Target, a plasmid stabilization protein from the Microgenomates group: MYEVKFTPKGKRDLKKLSKDIRSRVVKKLEFYSKEPDPLEFSKPLVDLPPATHRFKVGSYRIAFYIEEKIIFIVRIRHRKDIYR

Starting nanobody: QVQLVESGGGSVQAGGSLRLSCAASGYTSSVNAYGWFRQAPGKEREGVAALSLLVDGPYYADSVKGRFTVSLDNAKNTVYLQMNSLKPEDTALYYCAASSRVITDLLNPKNYQYWGQGTQVTVSA

Predicted complex (target, then binder):
């Protein structure tokens, strides 16, 4: 199982989401964190360091990296805004 | 590492009130949920009340709804359990717990990694 930590920007992004979207994101993160290899549900992300990958939840992207069985959530943005 | 220290337990007559406190220290920024649990002698530990810091709540066991209130003072990193209209069956050792995982089953003790030592609550008839 993976722990999940939010960077300050990632936590602010989470709290800005509507209640429905936030619930969907949290439920998906719970699911991914229980998988043997969470990266199987992700795609690479190169232009938003320190994130290396992203998950997709509807129109939103969850930018993250993994260290030592911890998923670090860097940003949560609408797909059109991920690089802004 | 998260350390949790409960206080506020004691003895009270049925119908009375107590307020439990749980002071959290260490890497509290990694905490995604806090929960209150209780264990009576000869029984399994059960969830009482919980807060998620990720989704809206609070969450309560049916046996305490309307009587207990869980809250968080984020500035003090302190979680409270206000217990009103206490009954003898509320007698138990009460534990504070914290989770650094993303969980949605908030009253399941298996989802929590950090635990306090417990504070005794005794409700006499």
């Amino acid at each position: 199982m993976y722990e999940v930590k939010f960077t300050p920007k990632g936590k602010r992004d989470l709290k800005k989401l509507s209640k429905d979207i936030r619930s969907r994101v949290v439920k998906k993160l719970e699911f991914y964190s229980k998988e043997p290899d969470p990266l199987e549900f992700s795609k690479p992300l190169v232009d938003l360091p320190p994130a290396t990958h992203r998950f997709k939840v509807g129109s939103y992207r969850i930018a993250f990296y993994i260290e030592e069985k911890i998923i670090f959530i860097v940003r949560i943005r609408h797909r059109k805004d991920i690089y802004r | 590492q998260v350390q949790l220290v409960e206080s506020g337990g004691g003895s009270v007559q049925a119908g009375g009130s107590l307020r439990l406190s749980c002071a959290a220290s260490g890497y509290t920024s990694s905490v995604n949920a806090y929960g209150w649990f209780r264990q009576a002698p000869g029984k399994e530990r059960e969830g009482v009340a919980a807060l998620s810091l990720l989704v809206d709540g609070p969450y309560y066991a049916d046996s305490v709804k309307g009587r207990f209130t869980v809250s968080l003072d984020n500035a003090k990193n302190t979680v409270y359990l206000q217990m009103n209209s206490l009954k003898p069956e509320d007698t138990a050792l009460y534990y504070c717990a914290a989770s650094s995982r993303v969980i949605t089953d908030l009253l399941n003790p298996k989802n929590y990694q950090y635990w306090g030592q417990g504070t005794q609550v005794t409700v006499s008839a």

The site spanned a strand of the target (Val4, Lys5, Phe6) and a helical surface, where hydrophobic Leu14, Val26 and Leu29 lay among Lys11, Lys15, Lys19, Arg22, Ser23, Lys27 and Glu30. Residues are numbered sequentially along each chain, not by an antibody scheme. All structures and outcomes here were computed, not measured. Each mutant was compared with the working design, the best so far.

## Mutant 1: Gly57Ser

The binder's Gly57, in CDR2, had no steady contact with the target. Taken on its own, Gly57Ser was predicted to be binding-neutral and was not kept. The serine hydrogen-bonded to target Lys19, and binder Asp56 gained a salt bridge to target Lys15. Such polar contacts may barely repay the cost of displacing water.

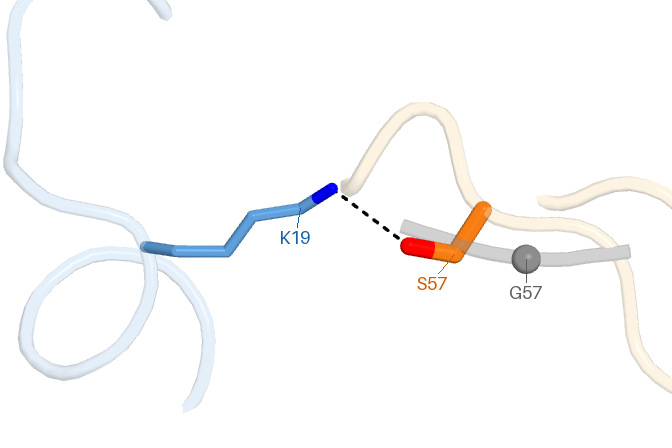
Gly57Ser beside target Lys19, with the old side chain gray, the new one orange and target residues blue, as in all close-ups. These views use one predicted model apiece and draw its polar contacts as dashes; some don't hold up in repeat predictions, and the text doesn't count them.

## Mutant 2: Leu54Trp

The binder's Leu54, in CDR2, nestled against the target's Phe6, Leu14 and Val26, its backbone hydrogen-bonded to Arg22. Predicted binding under Leu54Trp was severely impaired, and the edit was dropped. The mutant could not be placed reliably on the target, probably because the indole was too large for this hydrophobic patch.

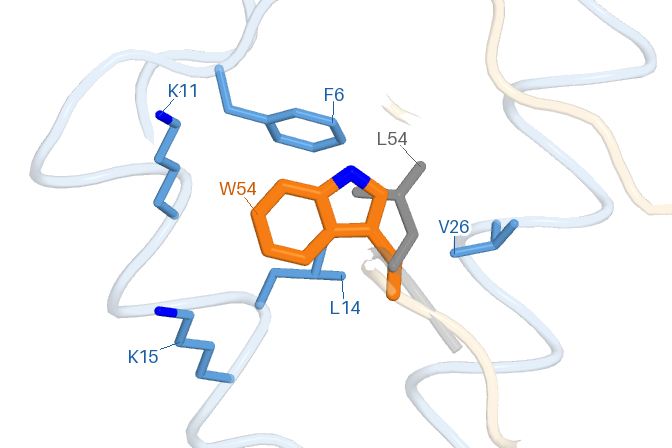
Leu54Trp with target Phe6, Lys11, Leu14, Lys15 and Val26.

## Mutant 3: Ser30Trp

The binder's Ser30, in CDR1, rested against target Lys5. Binding-wise, the Ser30Trp variant was predicted to be improved, and it became the working design. Tryptophan reached the target's Phe6 and Phe72 as well as Lys5, presumably burying more nonpolar surface.

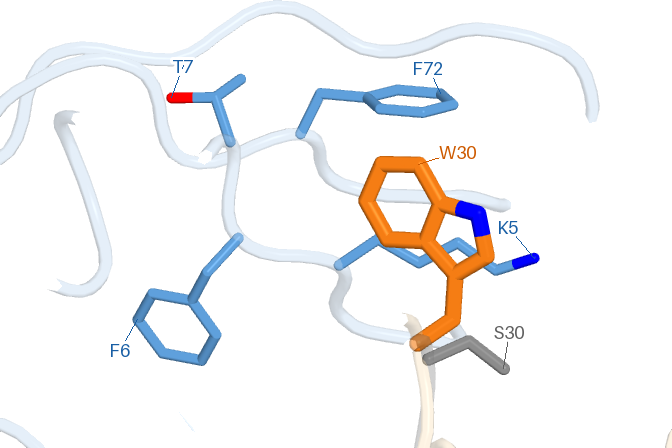
Ser30Trp with target Lys5, Phe6, Thr7 and Phe72.

## Mutant 4: Val55Gln, Ser100Trp, Arg101Ser

The binder's Val55 touched target Val26. In CDR3, Ser100 hydrogen-bonded to target Glu3 and, backbone to backbone, to Val4, while Arg101 lay against target Met1 and Glu3.

Together, these edits strongly disfavored predicted binding and were discarded. Gln55 still met target Val26, but Trp100 leaned on target Glu3 and Lys5 without either hydrogen bond, and Ser101 only grazed target Met1. A looser hold on the strand may have mattered, though no edit was isolated.

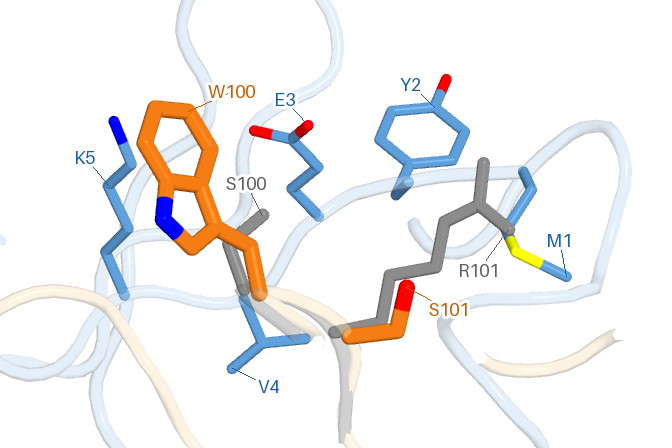
Ser100Trp and Arg101Ser with target Met1, Tyr2, Glu3, Val4 and Lys5.

## Mutant 5: Val55Ile

The binder's Val55, in CDR2, sat against target Val26. Modelled binding under Val55Ile was preserved, and the working design stood. Isoleucine made the same contact, so its extra carbon apparently added little. Binder Trp30 shifted from the target's Phe6 and Phe72 to Ile70.

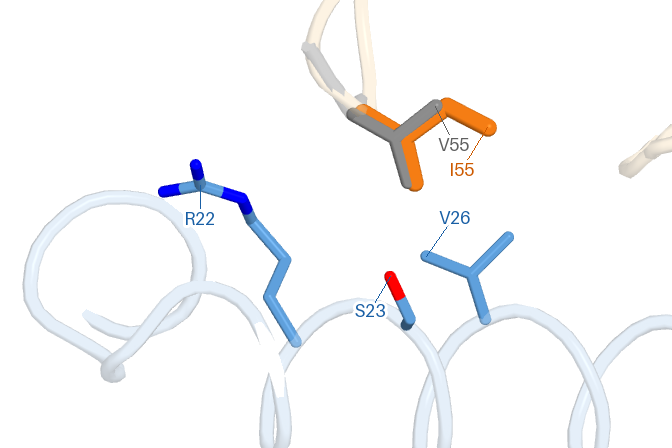
Val55Ile with target Arg22, Ser23 and Val26.

## Mutant 6: Leu54Ile

In the working design, binder Leu54 contacted the target's Phe6 and Leu14, with a backbone hydrogen bond to Arg22. Binding-wise, the Leu54Ile variant was predicted to be impaired and was set aside. Isoleucine touched target Phe6, Leu14 and Val26 but lacked the hydrogen bond. Branching nearer the backbone may have fitted this patch less well.

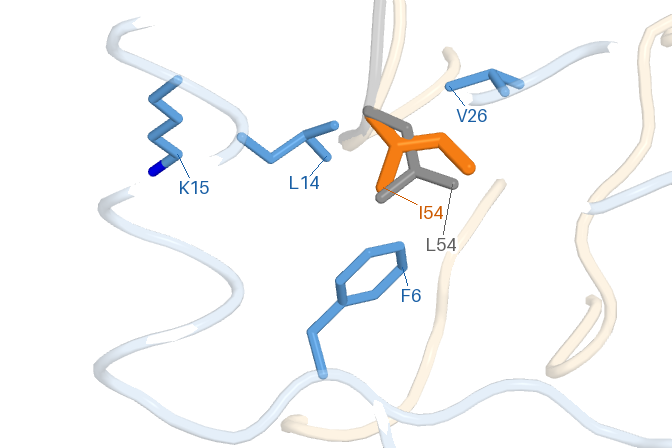
Leu54Ile with target Phe6, Leu14, Lys15 and Val26.

## Mutant 7: Ser29Leu, Asp56Leu, Arg101Lys

The binder's Ser29 grazed target Lys11, Asp56 touched target Lys19 and formed a salt bridge with Arg22, and Arg101 met target Met1 and Glu3.

As a set, these edits sharply disfavored computed binding and were rejected. Binder Leu29 remained peripheral, Leu56 lay against target Lys15 and Arg22 with no charge to offer, and Lys101 lost steady contact. Binder Trp30 also left both target phenylalanines, and Asn32 lost its hydrogen bond to the backbone of target Val4. The missing salt bridge was one plausible cause among several.

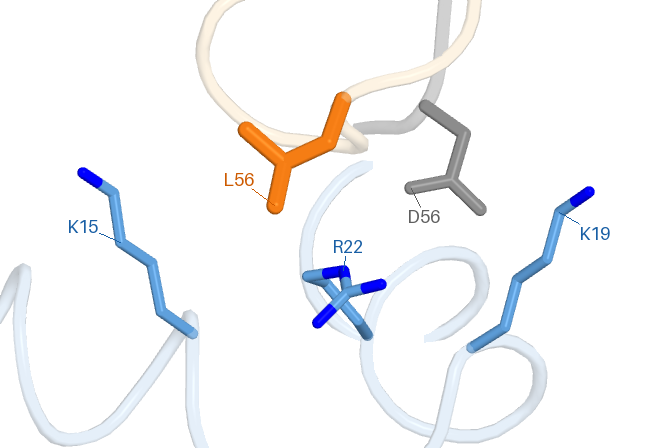
Asp56Leu with target Lys15, Lys19 and Arg22.

## Mutant 8: Trp30Glu, Val55Ile, Gly57Ser

The binder's Trp30 covered target Lys5, Phe6 and Phe72, Val55 touched target Val26, and Gly57 had no steady partner. Predicted binding under these edits was improved, and all three entered the working design.

Binder Glu30 formed a salt bridge with target Lys5, Ile55 spanned target Ser23 and Val26, and Ser57 brushed target Lys19. Binder Leu54 reached target Lys11, and Asp56 gained a salt bridge to target Lys15 and a backbone hydrogen bond to Lys19. The binder's Asn32 and Ser100 lost their hydrogen bonds to the strand, suggesting a shift toward the helices. Val55Ile and Gly57Ser had each been neutral alone, but Trp30Glu was never isolated, so the gain could have depended on the combination.

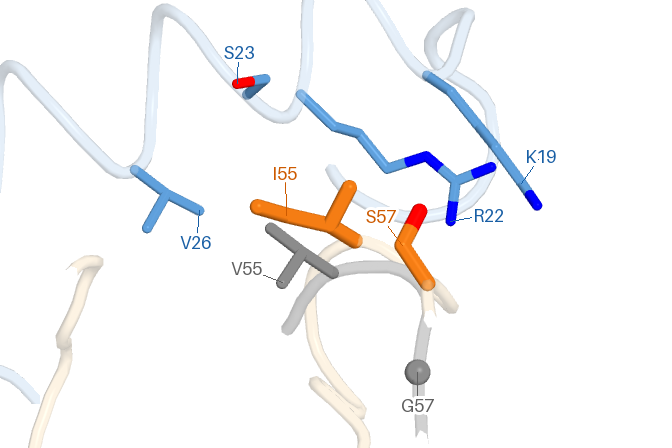
Val55Ile and Gly57Ser with target Lys19, Arg22, Ser23 and Val26.

## Mutant 9: Ser52His

The binder's Ser52, in CDR2, had no lasting target contact. Binding-wise, the Ser52His variant was predicted to be improved and became the working design. The ring reached target Val26, probably covering surface that serine left open. Binder Leu54 gave up target Lys11 but regained its backbone hydrogen bond to target Arg22, which binder Ile55 now also touched.

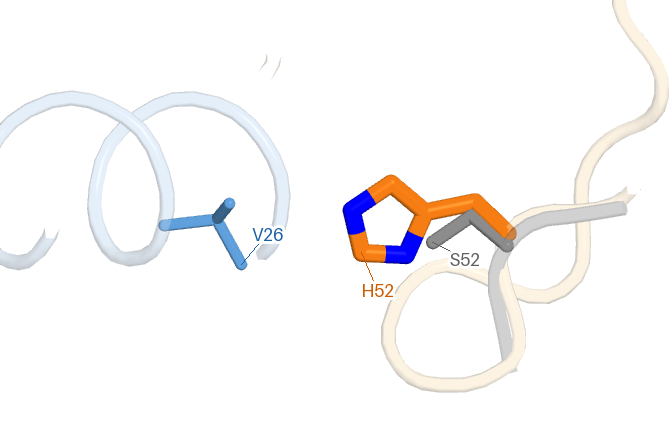
Ser52His beside target Val26.

## Mutant 10: Leu53Met, Ser57Arg, Val102Glu

The backbone of binder Leu53 hydrogen-bonded to target Lys15, Ser57 skimmed target Lys19, and Val102, in CDR3, sat against target Val4 and Val26.

Taken together, these edits heavily disfavored predicted binding and were abandoned. No trustworthy bound arrangement emerged. A carboxylate among hydrophobic residues or an arginine near a lysine could each have been costly, but their effects could not be separated.

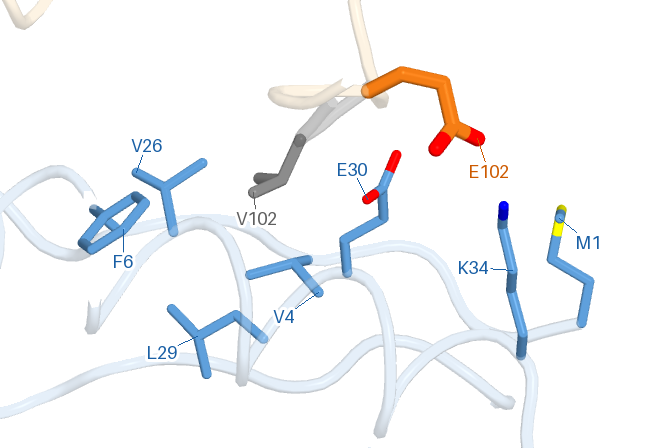
Val102Glu, laid onto the earlier design's pose, with target Met1, Val4, Phe6, Val26, Leu29, Glu30 and Lys34.

## Mutant 11: Leu54Ile

Now beside His52 and Ile55, binder Leu54 contacted the target's Phe6, Leu14 and Val26 and hydrogen-bonded through its backbone to Arg22. Modelled binding under Leu54Ile was greatly impaired, so leucine stayed. Isoleucine retained all these contacts, although binder Ile55 lost target Arg22. The contacts hardly explained so large a drop, and side-chain shape was again the likely issue.

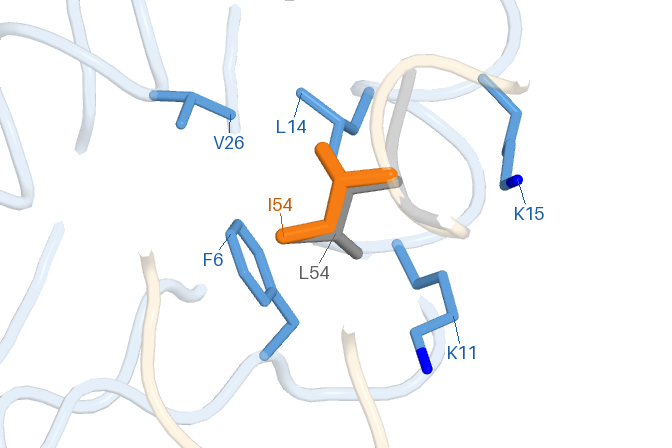
Leu54Ile with target Phe6, Lys11, Leu14, Lys15 and Val26.

## Mutant 12: Ser29Thr

The binder's Ser29, in CDR1, only brushed target Lys11. Binding-wise, the Ser29Thr variant was predicted to be essentially unchanged and was not adopted. Threonine made the same glancing contact, probably too peripheral for a methyl group to matter.

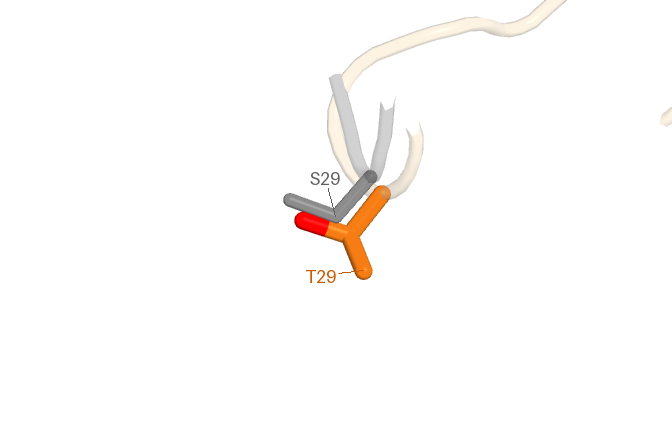
Ser29Thr, with no target residue close enough to be drawn.

## Mutant 13: Asp105Lys

The binder's Asp105, in CDR3, lay just within reach of target Glu30. Taken on its own, Asp105Lys appeared neutral for predicted binding and was not kept. Lysine found no steady partner, which probably explained why reversing the charge did so little.

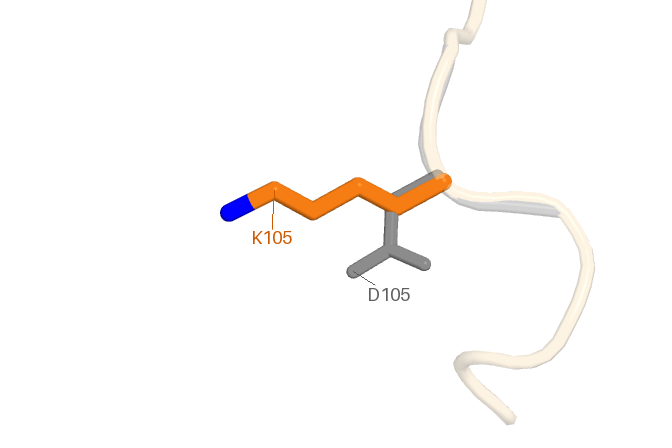
Asp105Lys, with no target residue near enough to be drawn.

## Mutant 14: Ser29Thr, Ile55Met, Asp105Asn

The binder's Ser29 and Asp105 grazed target Lys11 and Glu30 respectively, while Ile55 lay across target Arg22, Ser23 and Val26. Computed binding under these edits was impaired, and none was retained.

Binder Thr29 and Asn105 stayed marginal. Met55 kept target Arg22 and Ser23 and gained a backbone hydrogen bond to target Lys19, a bond that binder Asp56 lost. Binder Glu30 regained its lapsed salt bridge to target Lys5, and Arg101 touched target Met1. However, the binder's Met55, His52 and Thr104 all lost contact with target Val26. That made Ile55Met the likeliest cause, though it was never tested alone.

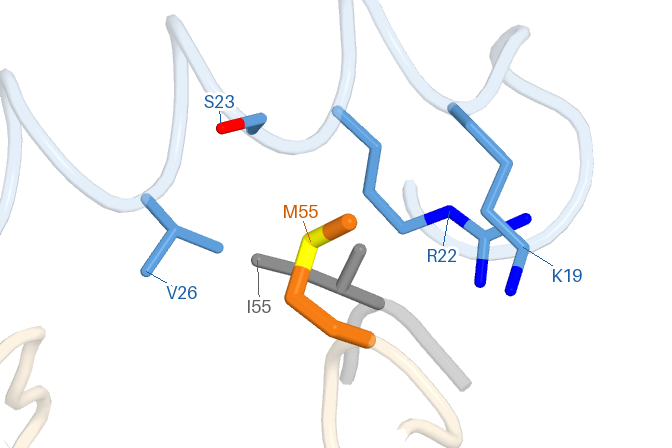
Ile55Met with target Lys19, Arg22, Ser23 and Val26.

## Mutant 15: Asp56Gly

The binder's Asp56, in CDR2, formed salt bridges with target Lys15 and Arg22 and a backbone hydrogen bond to Lys19. Binding-wise, the Asp56Gly variant was predicted to be impaired and was dropped. Only the backbone bond survived, and binder Leu54 and Ile55 also lost target Arg22. The carboxylate had probably anchored the loop.

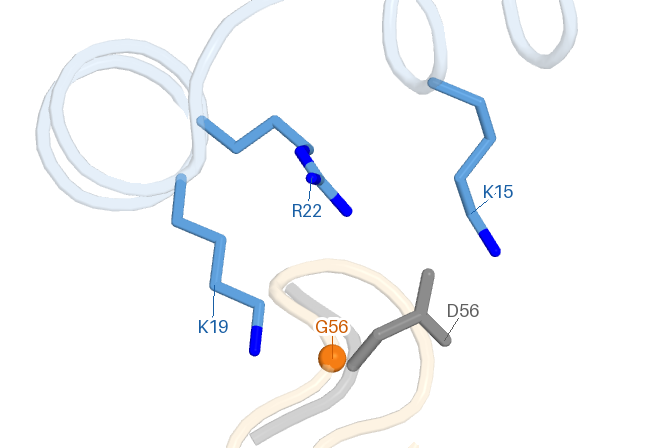
Asp56Gly with target Lys15, Lys19 and Arg22.

## Mutant 16: Asp56Glu

Binder Asp56 again started out bridging target Lys15 and Arg22, its backbone bonded to Lys19. Taken on its own, Asp56Glu was predicted to be binding-neutral, so aspartate stayed. Glutamate kept all three interactions and also rested against target Lys15, suggesting that charge mattered more than length.

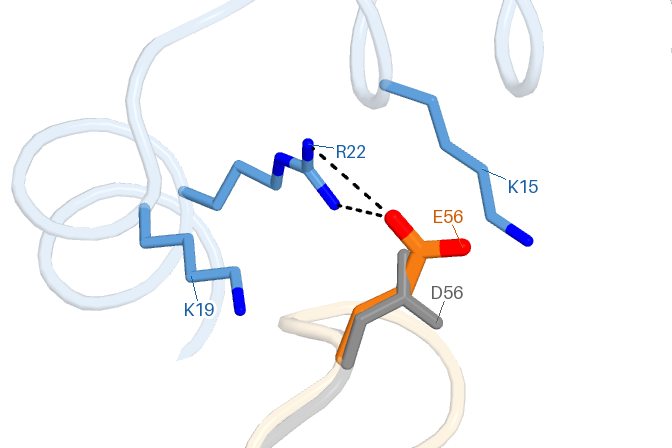
Asp56Glu with target Lys15, Lys19 and Arg22.

## The final design and what the target wanted

Mutant 9 was the best overall, with a confidently modelled interface and far better predicted binding than the start. It differed from the starting nanobody by Ser30Glu, Ser52His, Val55Ile and Gly57Ser.

Final sequence: QVQLVESGGGSVQAGGSLRLSCAASGYTSEVNAYGWFRQAPGKEREGVAALHLLIDSPYYADSVKGRFTVSLDNAKNTVYLQMNSLKPEDTALYYCAASSRVITDLLNPKNYQYWGQGTQVTVSA

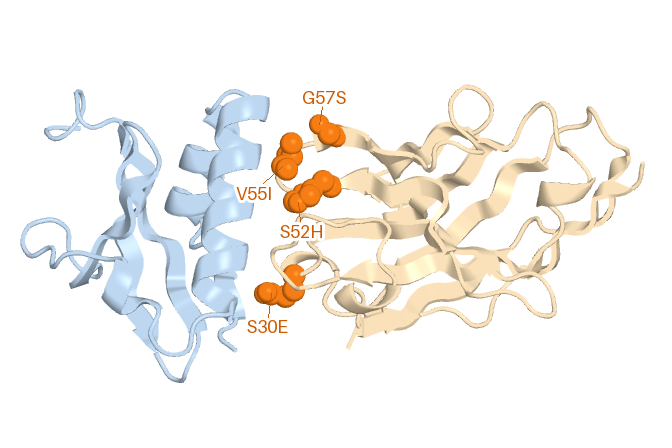
The final complex, with the target pale blue, the binder pale orange and side chains that differ from the start as orange spheres.

The predictions favored an interface carried by CDR2: leucine at binder position 54 against target Phe6, Leu14 and Val26, and an acidic residue at 56 between target Lys15 and Arg22. They also favored surrounding target Val26 with the binder's His52, isoleucine or valine at 55, and the CDR3 residues Val102 and Thr104. Thr104 additionally hydrogen-bonded to target Glu30, though neither CDR3 residue was varied alone. Binder position 30 accommodated tryptophan or glutamate, while 29, 57 and 105 were indifferent to the single edits tried.

The predictions argued against tryptophan or isoleucine at binder position 54, against removing the negative charge at 56 and, less certainly, against edits that uncovered target Val26 or put a charge among its hydrophobic neighbors.